Reworking a Minibinder Against an ArnR1-like Winged Helix-Turn-Helix Protein

The target is the ArnR1-like winged helix-turn-helix domain-containing protein from Candidatus Bathyarchaeota archaeon.

Target sequence: MYTINISSFISGFLARSFKYRDRTTIVTDILKSISNSPFGKKKTQIMQSANLNYTQANRYIKLLIMNGFILITDTETYKITTKGLRFLQTVEQQKIRTRLM

Starting binder sequence: SVPILLDQLRSVFLVIFLAFPSGNVSPEEEREMKRALRIVLRRLKEEDMSEEDYRELKRILKFFIPDAPEDFVEIAREYFPEEMEEVEEELAQ

The predicted pose of the binder on its target:
Amino acid sequence: MYTINISSFISGFLARSFKYRDRTTIVTDILKSISNSPFGKKKTQIMQSANLNYTQANRYIKLLIMNGFILITDTETYKITTKGLRFLQTVEQQKIRTRLM
Amino acid sequence: SVPILLDQLRSVFLVIFLAFPSGNVSPEEEREMKRALRIVLRRLKEEDMSEEDYRELKRILKFFIPDAPEDFVEIAREYFPEEMEEVEEELAQ
Repeated sequence: MYTINISSFISGFLARSFKYRDRTTIVTDILKSISNSPFGKKKTQIMQSANLNYTQANRYIKLLIMNGFILITDTETYKITTKGLRFLQTVEQQKIRTRLM
Repeated sequence: SVPILLDQLRSVFLVIFLAFPSGNVSPEEEREMKRALRIVLRRLKEEDMSEEDYRELKRILKFFIPDAPEDFVEIAREYFPEEMEEVEEELAQ
């Protein structure tokens, strides 16, 4: 099947990623924490807000940078990108729809 | 282009990374993820990849393979057997 639009497929799966919970919750907690700071957050601030040890934080930060959701600044803080914000907003909207409360 | 395909590869692996600890992946979703992975890897295989492109491919694989279900690891081996051998050797250290 060569006609599959990979970008559309990826977008659809990422939008539904809330149903997978554990890692998606960690990712969205990190993104929410960073998005609340207009100047970004340092790694230790991210660790505290998302309750991560240093190894976990490094892994998730690398994941998020690798996928273009966050970037590192000149002052070694992490800021959310437009792509990261779109992902966060999409997951949060899907979370409301599923009535997880 | 190779940069776009590598970005698609990262995104497909992100989906796999987020999905599989949960236990909430249906057989249909799993098949779709495998199909997407195969398509991106096949397209990369058809490209004239530079040495730098191969280094980035291996970096992506090395990051994601430890947490990927075995069926997805086998797909990566199918399309890039030499690179996967190198990646798996490095991970075994």

The structures here are models, and every effect on binding is a computed judgement, drawn from how a structure prediction model rated the interface, not a laboratory measurement.

1. The starting design is the first reference. What happens if its helix 1 residue L18 and helix 2 residue I39 both become aromatic, as L18F/I39Y? The pair ranks worse, so the reference stays. In the reference, binder L18 rests against target R23, and binder I39 against target I4 and I6. The new F18 reaches further, to target F13, R23, T24, V27 and F87, while Y39 adds T3. More contact comes with a poorer predicted result, and the contacts don't explain why. Nor can the two substitutions be separated.

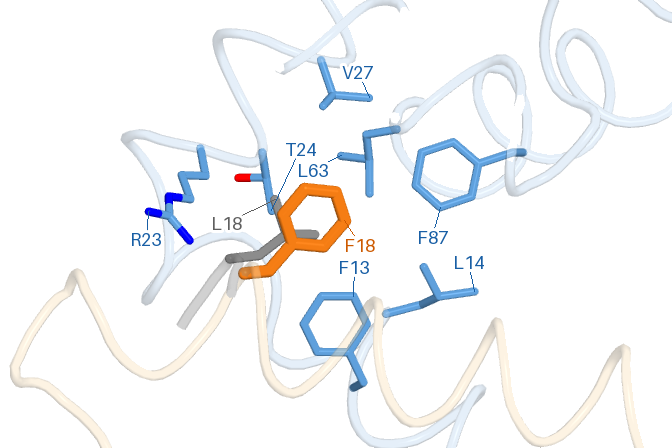
Close-up of L18F near target residues F13, R23, T24, V27 and F87, with the old side chain in gray, the new one in orange and the target in blue. Here and below, any dashes link polar atoms that lie close in one sampled model; the discussion ignores those that don't recur across predictions.

2. Does E32, on binder helix 2, need its side chain at all? The substitution E32G removes it, and the result ranks about level with the reference, which is kept. Binder E32 lies against target F9 and F13; G32 only grazes F9. A likely reason is that a charged glutamate gains little from two oily phenylalanines, so losing it costs little.

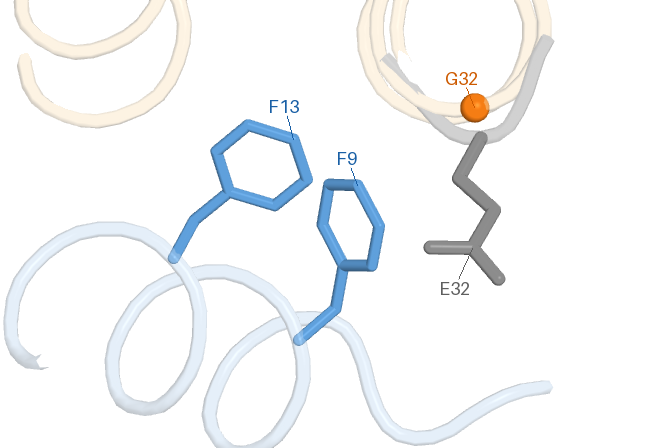
Close-up of E32G beside target residues F9 and F13.

3. Can a slightly larger side chain help at binder position 12, on helix 1? V12I adds one carbon, and the design ranks about the same, leaving the reference in place. Both V12 and I12 sit against target I10. Elsewhere, the backbone of binder F63 picks up a hydrogen bond to target R59. The swap exchanges one greasy side chain for another, which probably explains why so little changes.

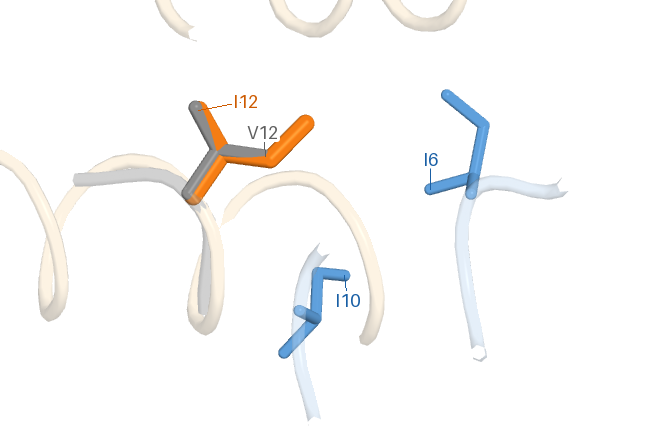
Close-up of V12I beside target residues I6 and I10.

4. What if four positions change together: F17W at the end of helix 1, P21G/S22G in the loop after it, and I39V on helix 2? The combination ranks roughly even with the reference and is not carried forward. Binder W17 keeps its backbone hydrogen bond to target R23 and its contacts with R23, Y60 and L63, but loses R59. G21 and G22 have only slight contact where P21 met target R23 and S22 met Y20. V39 still touches target I4 and I6. Binder N24 loses its hydrogen bond to the backbone of target K19, while L18 gains T24. Any gains and losses among the four could be hiding one another.

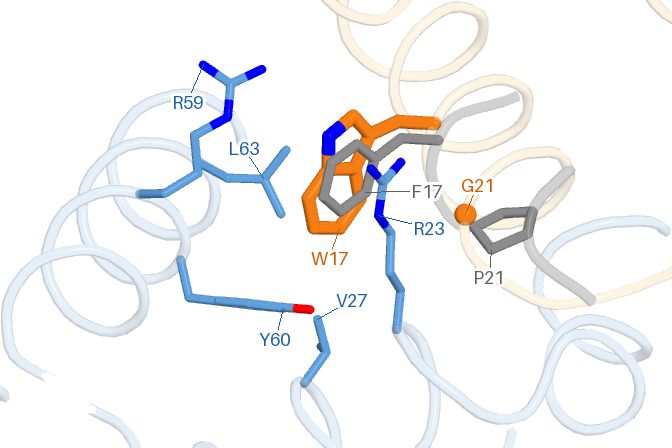
Close-up of F17W and P21G near target residues R23, R59, Y60 and L63.

5. How does the design take D7Y/L14T on helix 1, E29F on helix 2 and F63I on helix 3, all at once? It ranks far worse, and the reference stands. In the reference, binder D7 forms a salt bridge with target K83, L14 nestles among L14, L63, N67 and F69 of the target, E29 pairs with K19 and hydrogen-bonds to Y20, and F63 covers K62, L63 and M66. The model finds no trustworthy placement for the new version, so there are no new contacts to compare. Two of the substitutions remove acidic partners of target lysines, a plausible part of the trouble, but the blame can't be divided.

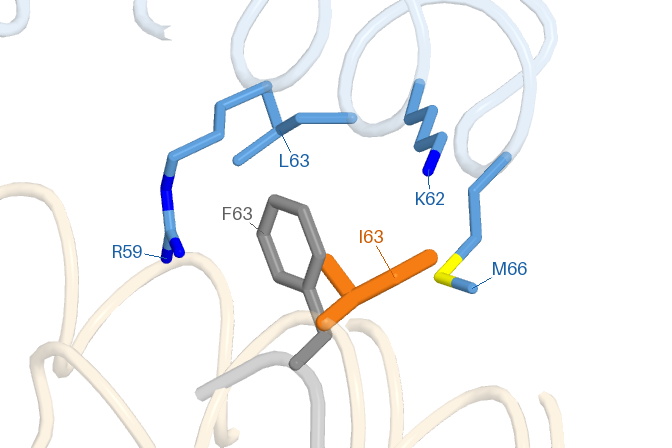
Close-up of F63I near target residues R59, K62, L63 and M66.

6. Position 63 on binder helix 3 can also be tested alone. Would an acid do well there, next to a target lysine? F63D ranks worse, and the reference is unchanged. D63 does form a salt bridge with target K62, and its backbone hydrogen-bonds to R59. But it no longer meets target L63, and neighboring binder F64 loses both L63 and M66. The likely reason is that a charged side chain suits this oily patch poorly, even with a lysine at its edge.

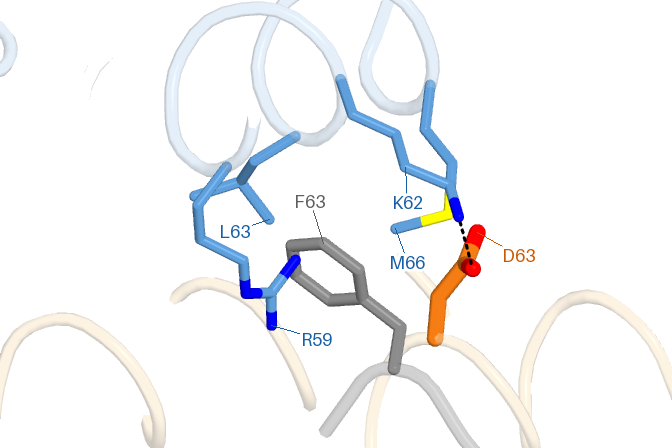
Close-up of F63D near target residues R59, K62, L63 and M66.

7. What follows from D7W/V12I on helix 1 combined with P21S/S22F in the loop? This set ranks far worse, so the reference remains. Before the change, binder D7 pairs with target K83, V12 touches I10, P21 touches R23 and S22 touches Y20. Afterward the binder has no reliable modelled position. V12I made no real difference alone, which points suspicion toward the other three, though they were not tested singly. Losing the charge pairing at K83 may contribute.

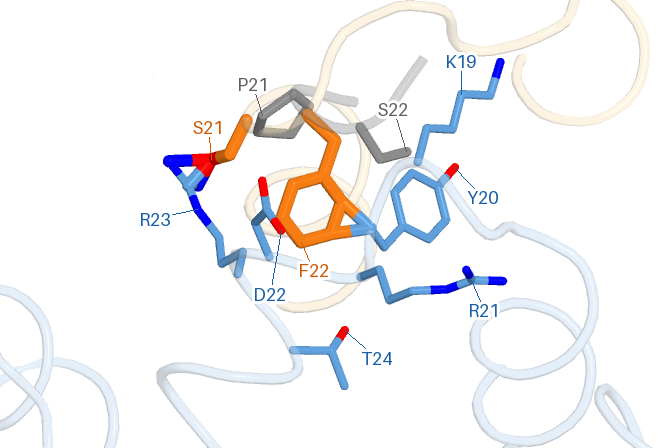
Close-up of P21S and S22F near target residues Y20, D22 and R23.

8. What does reversing one charge do on binder helix 1? R10E is the only substitution in this round, and it ranks far worse; the reference holds. Binder R10 lies along target M66, and with E10 the model can no longer place the binder dependably. Glutamate is shorter than arginine and carries the opposite charge, so it probably can't replace the long side chain that covers the methionine.

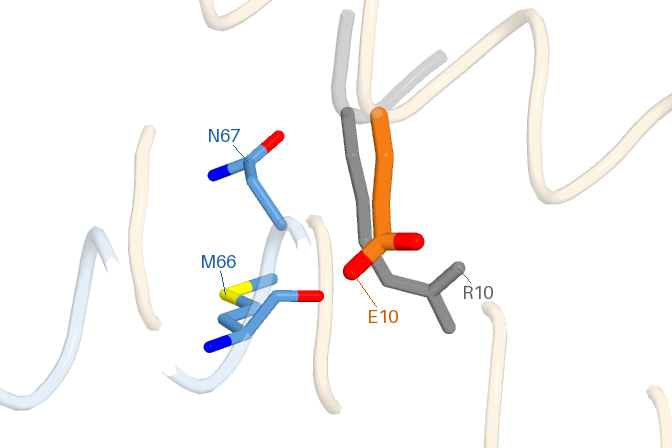
Close-up of R10E near target residues M66 and N67.

9. Can a flexible side chain replace the aromatic ring at binder position 17 while a charge is removed from helix 2? F17M/R35L ranks far worse, and the reference is retained. M17 keeps the backbone hydrogen bond to target R23 and its contact with R59 and L63, but no longer lies against R23 or Y60. L35 gains target I4, where R35 had no lasting contact. Losing the flat ring beside Y60 may matter, yet the drop looks larger than these contacts suggest, and R35L may share in it.

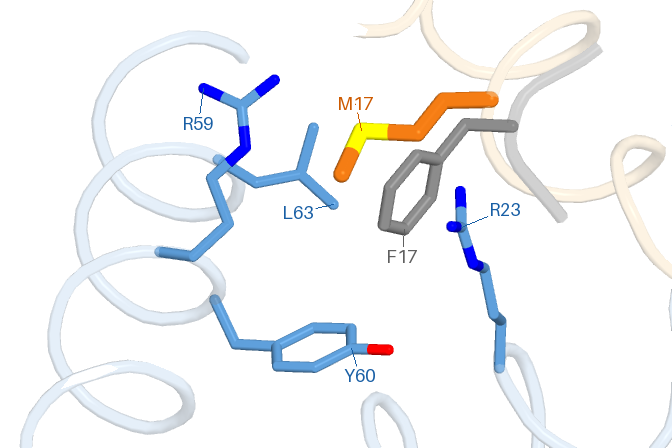
Close-up of F17M near target residues R23, R59, Y60 and L63.

10. Methionine returns at 17 with different company: F17M/L18I on helix 1, E32D on helix 2 and F64M on helix 3. How does this version fare? It ranks far worse, and the reference carries on. Binder F17 and F64 both cover target L63 in the reference, with F64 also on M66, L18 on R23, and E32 on F9 and F13. The new binder has no dependable pose. Replacing two aromatic rings at once could weaken the grip around L63, but the round doesn't isolate that.

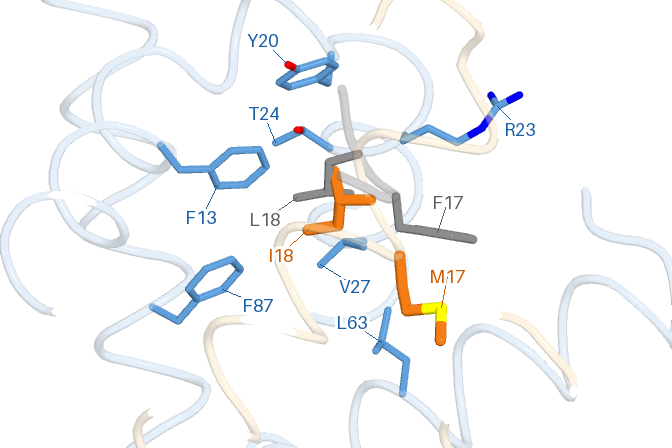
Close-up of L18I and F17M near target residues F13, R23, T24 and L63.

11. What if L18R on helix 1, E32L/M33W on helix 2 and D67W on helix 3 are made together? The result ranks far worse, and the reference is kept. Binder D67 bridges two target arginines, R23 and R59, while L18 also touches R23. The substitutions put a positive charge near R23 and take away the negative one, a likely source of repulsion. The model offers no steady placement to confirm it, and E32L and M33W changed as well.

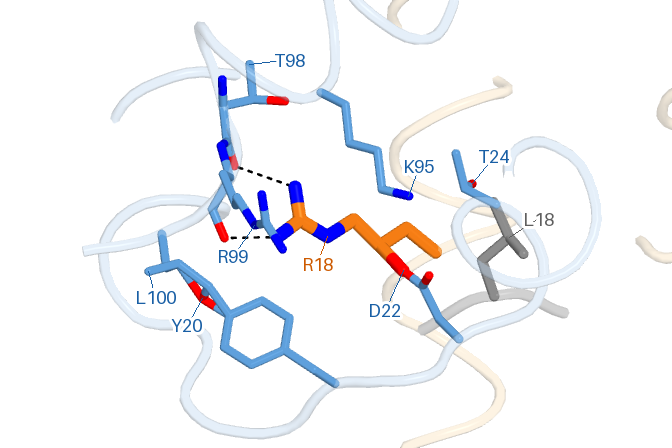
Close-up of L18R near target residues Y20, D22 and T24.

12. Is the large ring at binder position 63 needed, or will a small greasy side chain do? F63V, made alone, ranks better and becomes the new reference. V63 still touches target K62, L63 and M66, just as F63 did. Around it, binder V15 gains F9, R59 gains M66, and the backbone of F20 hydrogen-bonds to target R23, while E32 lets go of F9. A compact, uncharged side chain seems to be enough for this oily patch, perhaps with less crowding.

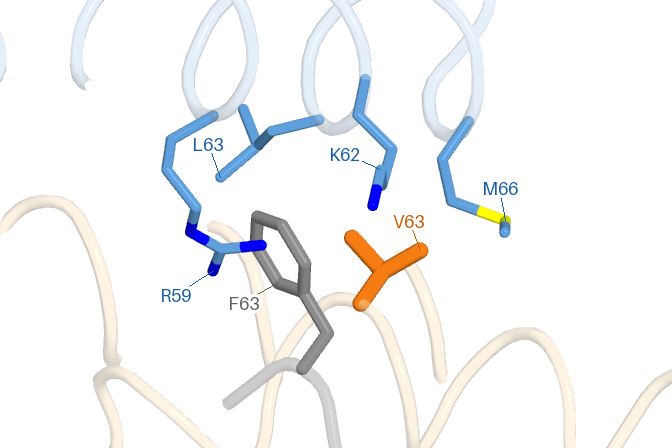
Close-up of F63V near target residues R59, K62, L63 and M66.

13. With V63 now in the reference, what does V63F do alongside A19K, S22G and R59E? The set ranks worse, so the reference keeps V63. F63 regains its ring and adds contact with target R59, plus a backbone hydrogen bond to it. Meanwhile K19 and G22 lose target Y20, E59 has only a faint touch on M66, and binder S11 and V12 both leave I10. The losses are spread widely, and no single substitution can be held responsible.

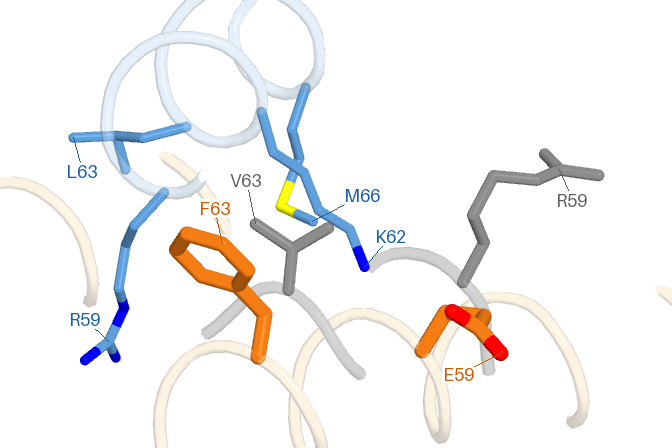
Close-up of V63F and R59E near target residues R59, K62, L63 and M66.

14. How much does binder V15, in the middle of helix 1, depend on its size? V15A ranks about the same, and the reference is not replaced. V15 touches target F9, F13 and L14; A15 keeps only F13. Nearby, binder L18 gains S17 and E32 gains F9, while N24 loses a backbone hydrogen bond to K19. Those shifts may offset the smaller side chain.

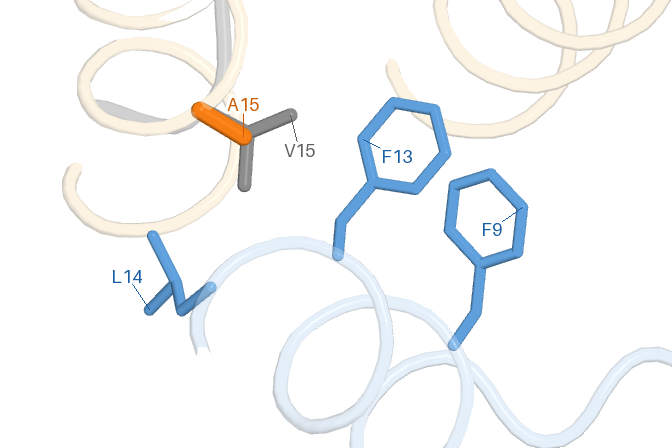
Close-up of V15A beside target residues F9, F13 and L14.

15. What about a polar ring at the same place, with the loop loosened too? V15H/P21G ranks better and becomes the reference. The side chain of H15 hydrogen-bonds to the backbone of target F13 and lies against F13 and Y20, though it gives up F9 and L14. G21 has only light contact with D22 and R23. Histidine is both aromatic and able to hydrogen-bond, which suits these neighbors, but P21G might also account for some of the gain.

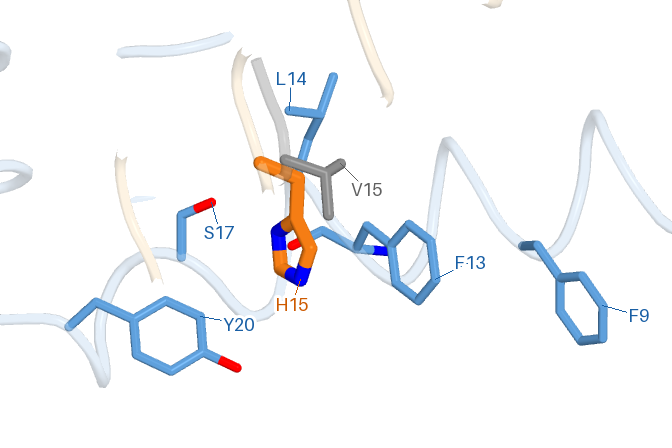
Close-up of V15H near target residues F9, F13, L14 and Y20.

16. Does the new reference accept E29D/V40Q on helix 2 and E56L/V63I on helix 3? It ranks far worse with them, and the reference survives. Yet D29 keeps the salt bridge with target K19 and the hydrogen bond to Y20, Q40 settles against I6, and I63 still covers K62, L63 and M66. The losses lie nearby: binder I60 and F64 no longer touch M66, and R10 loses its backbone hydrogen bond to N67. Those changes hardly account for so large a fall.

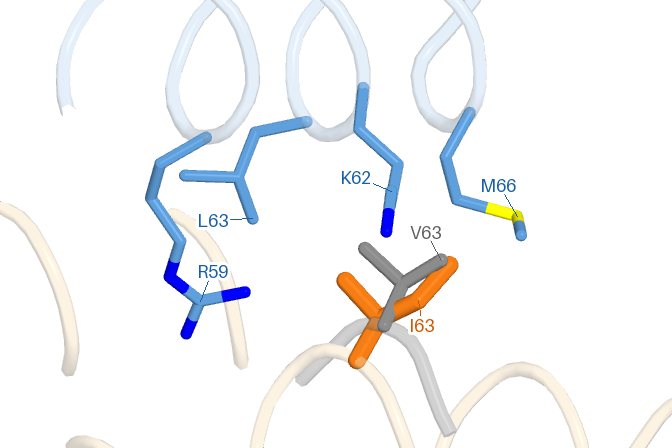
Close-up of V63I near target residues R59, K62, L63 and M66.

17. Next come H15L on helix 1, M33I/I39V on helix 2 and D71E on helix 4. Where does this group land? It ranks better and is the new reference. L15 keeps target F13 but loses Y20 and the hydrogen bond that H15 made. I33 and V39 make only light contact with F9 and I6, and position 71 touches nothing before or after. The visible contacts shrink while the prediction improves, so they don't explain the gain, and it belongs to the group.

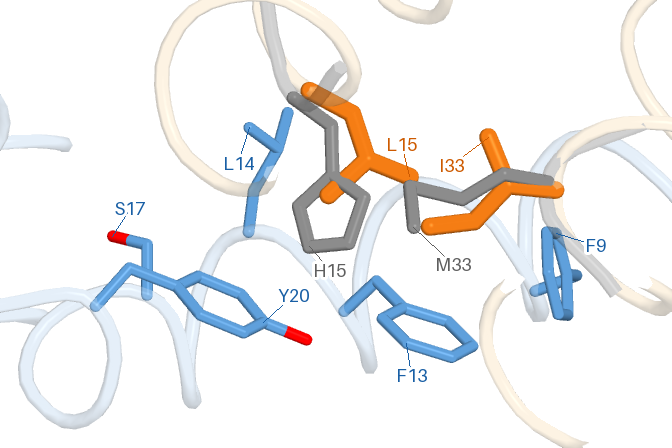
Close-up of H15L and M33I near target residues F9, F13, L14 and Y20.

18. Can charge be added at two greasy positions, as A19K on helix 1 and V39E on helix 2? The pair ranks worse, and the reference stays. K19 moves from target Y20 to F13, and E39 brushes Y2 in place of I6. Charged side chains probably gain little beside these largely oily neighbors, though the round doesn't show which one does the harm.

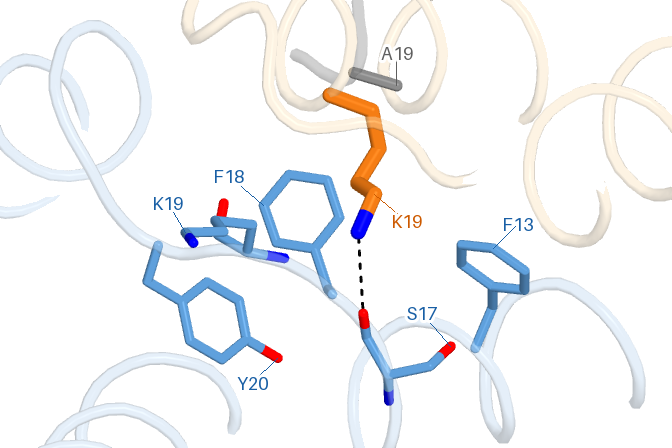
Close-up of A19K near target residues F13, K19 and Y20.

19. Finally, what if two charged residues are swapped for close relatives, E32D on helix 2 and R59K on helix 3? The design ranks about level, so the reference is unchanged. D32 sits a little more firmly against target F9, and K59 still covers M66. Each substitution preserves its charge, which likely explains the small effect.

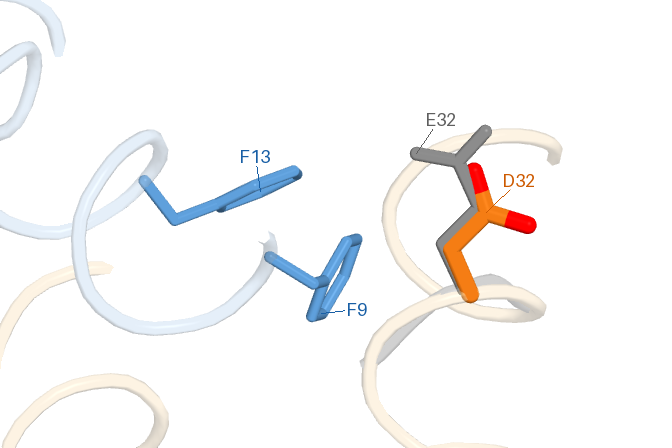
Close-up of E32D near target residues F9 and F13.

The best design overall is therefore the one from round 17, which is predicted to rank far better than the start. It differs from it by V15L, P21G, M33I, I39V, F63V and D71E.

Final binder sequence: SVPILLDQLRSVFLLIFLAFGSGNVSPEEEREIKRALRVVLRRLKEEDMSEEDYRELKRILKVFIPDAPEEFVEIAREYFPEEMEEVEEELAQ

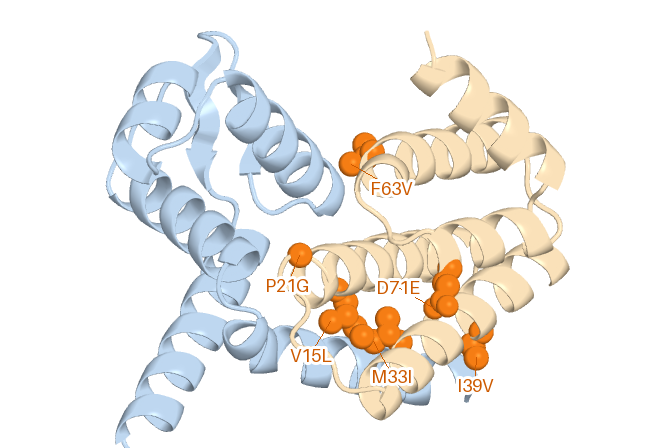
The whole final complex, with the target in pale blue, the binder in pale orange and the side chains that differ from the start as orange spheres.

What do the predictions favor in a binder for this target? First, a small greasy side chain at binder position 63, against target K62, L63 and M66. Valine beats phenylalanine in a direct swap, and aspartate ranks worse. Isoleucine appears only in groups that fall far behind, so it isn't judged on its own.

On helix 1, the predictions favor keeping R10 over target M66, since glutamate alone is very costly there. An aromatic residue looks preferable at 17, by R23, Y60 and L63: tryptophan appears in a group that holds level, methionine only in groups that drop sharply. Position 15, facing F13, is more forgiving. Alanine matches valine, while histidine and leucine each arrive in improved groups.

The acids D7, E29 and D67 face target K83, K19 and R59, and opposite charge suits those places. Every group that replaces one with an uncharged aromatic ranks far worse, though none tests an acid alone. Position 32 matters less, as glycine there changes almost nothing.

What is best avoided? The predictions speak against acid at 10 or 63, and more tentatively against charge at 19 or 39. They also warn against counting contacts: some rounds gain them and rank worse, while round 17 loses several and ranks better.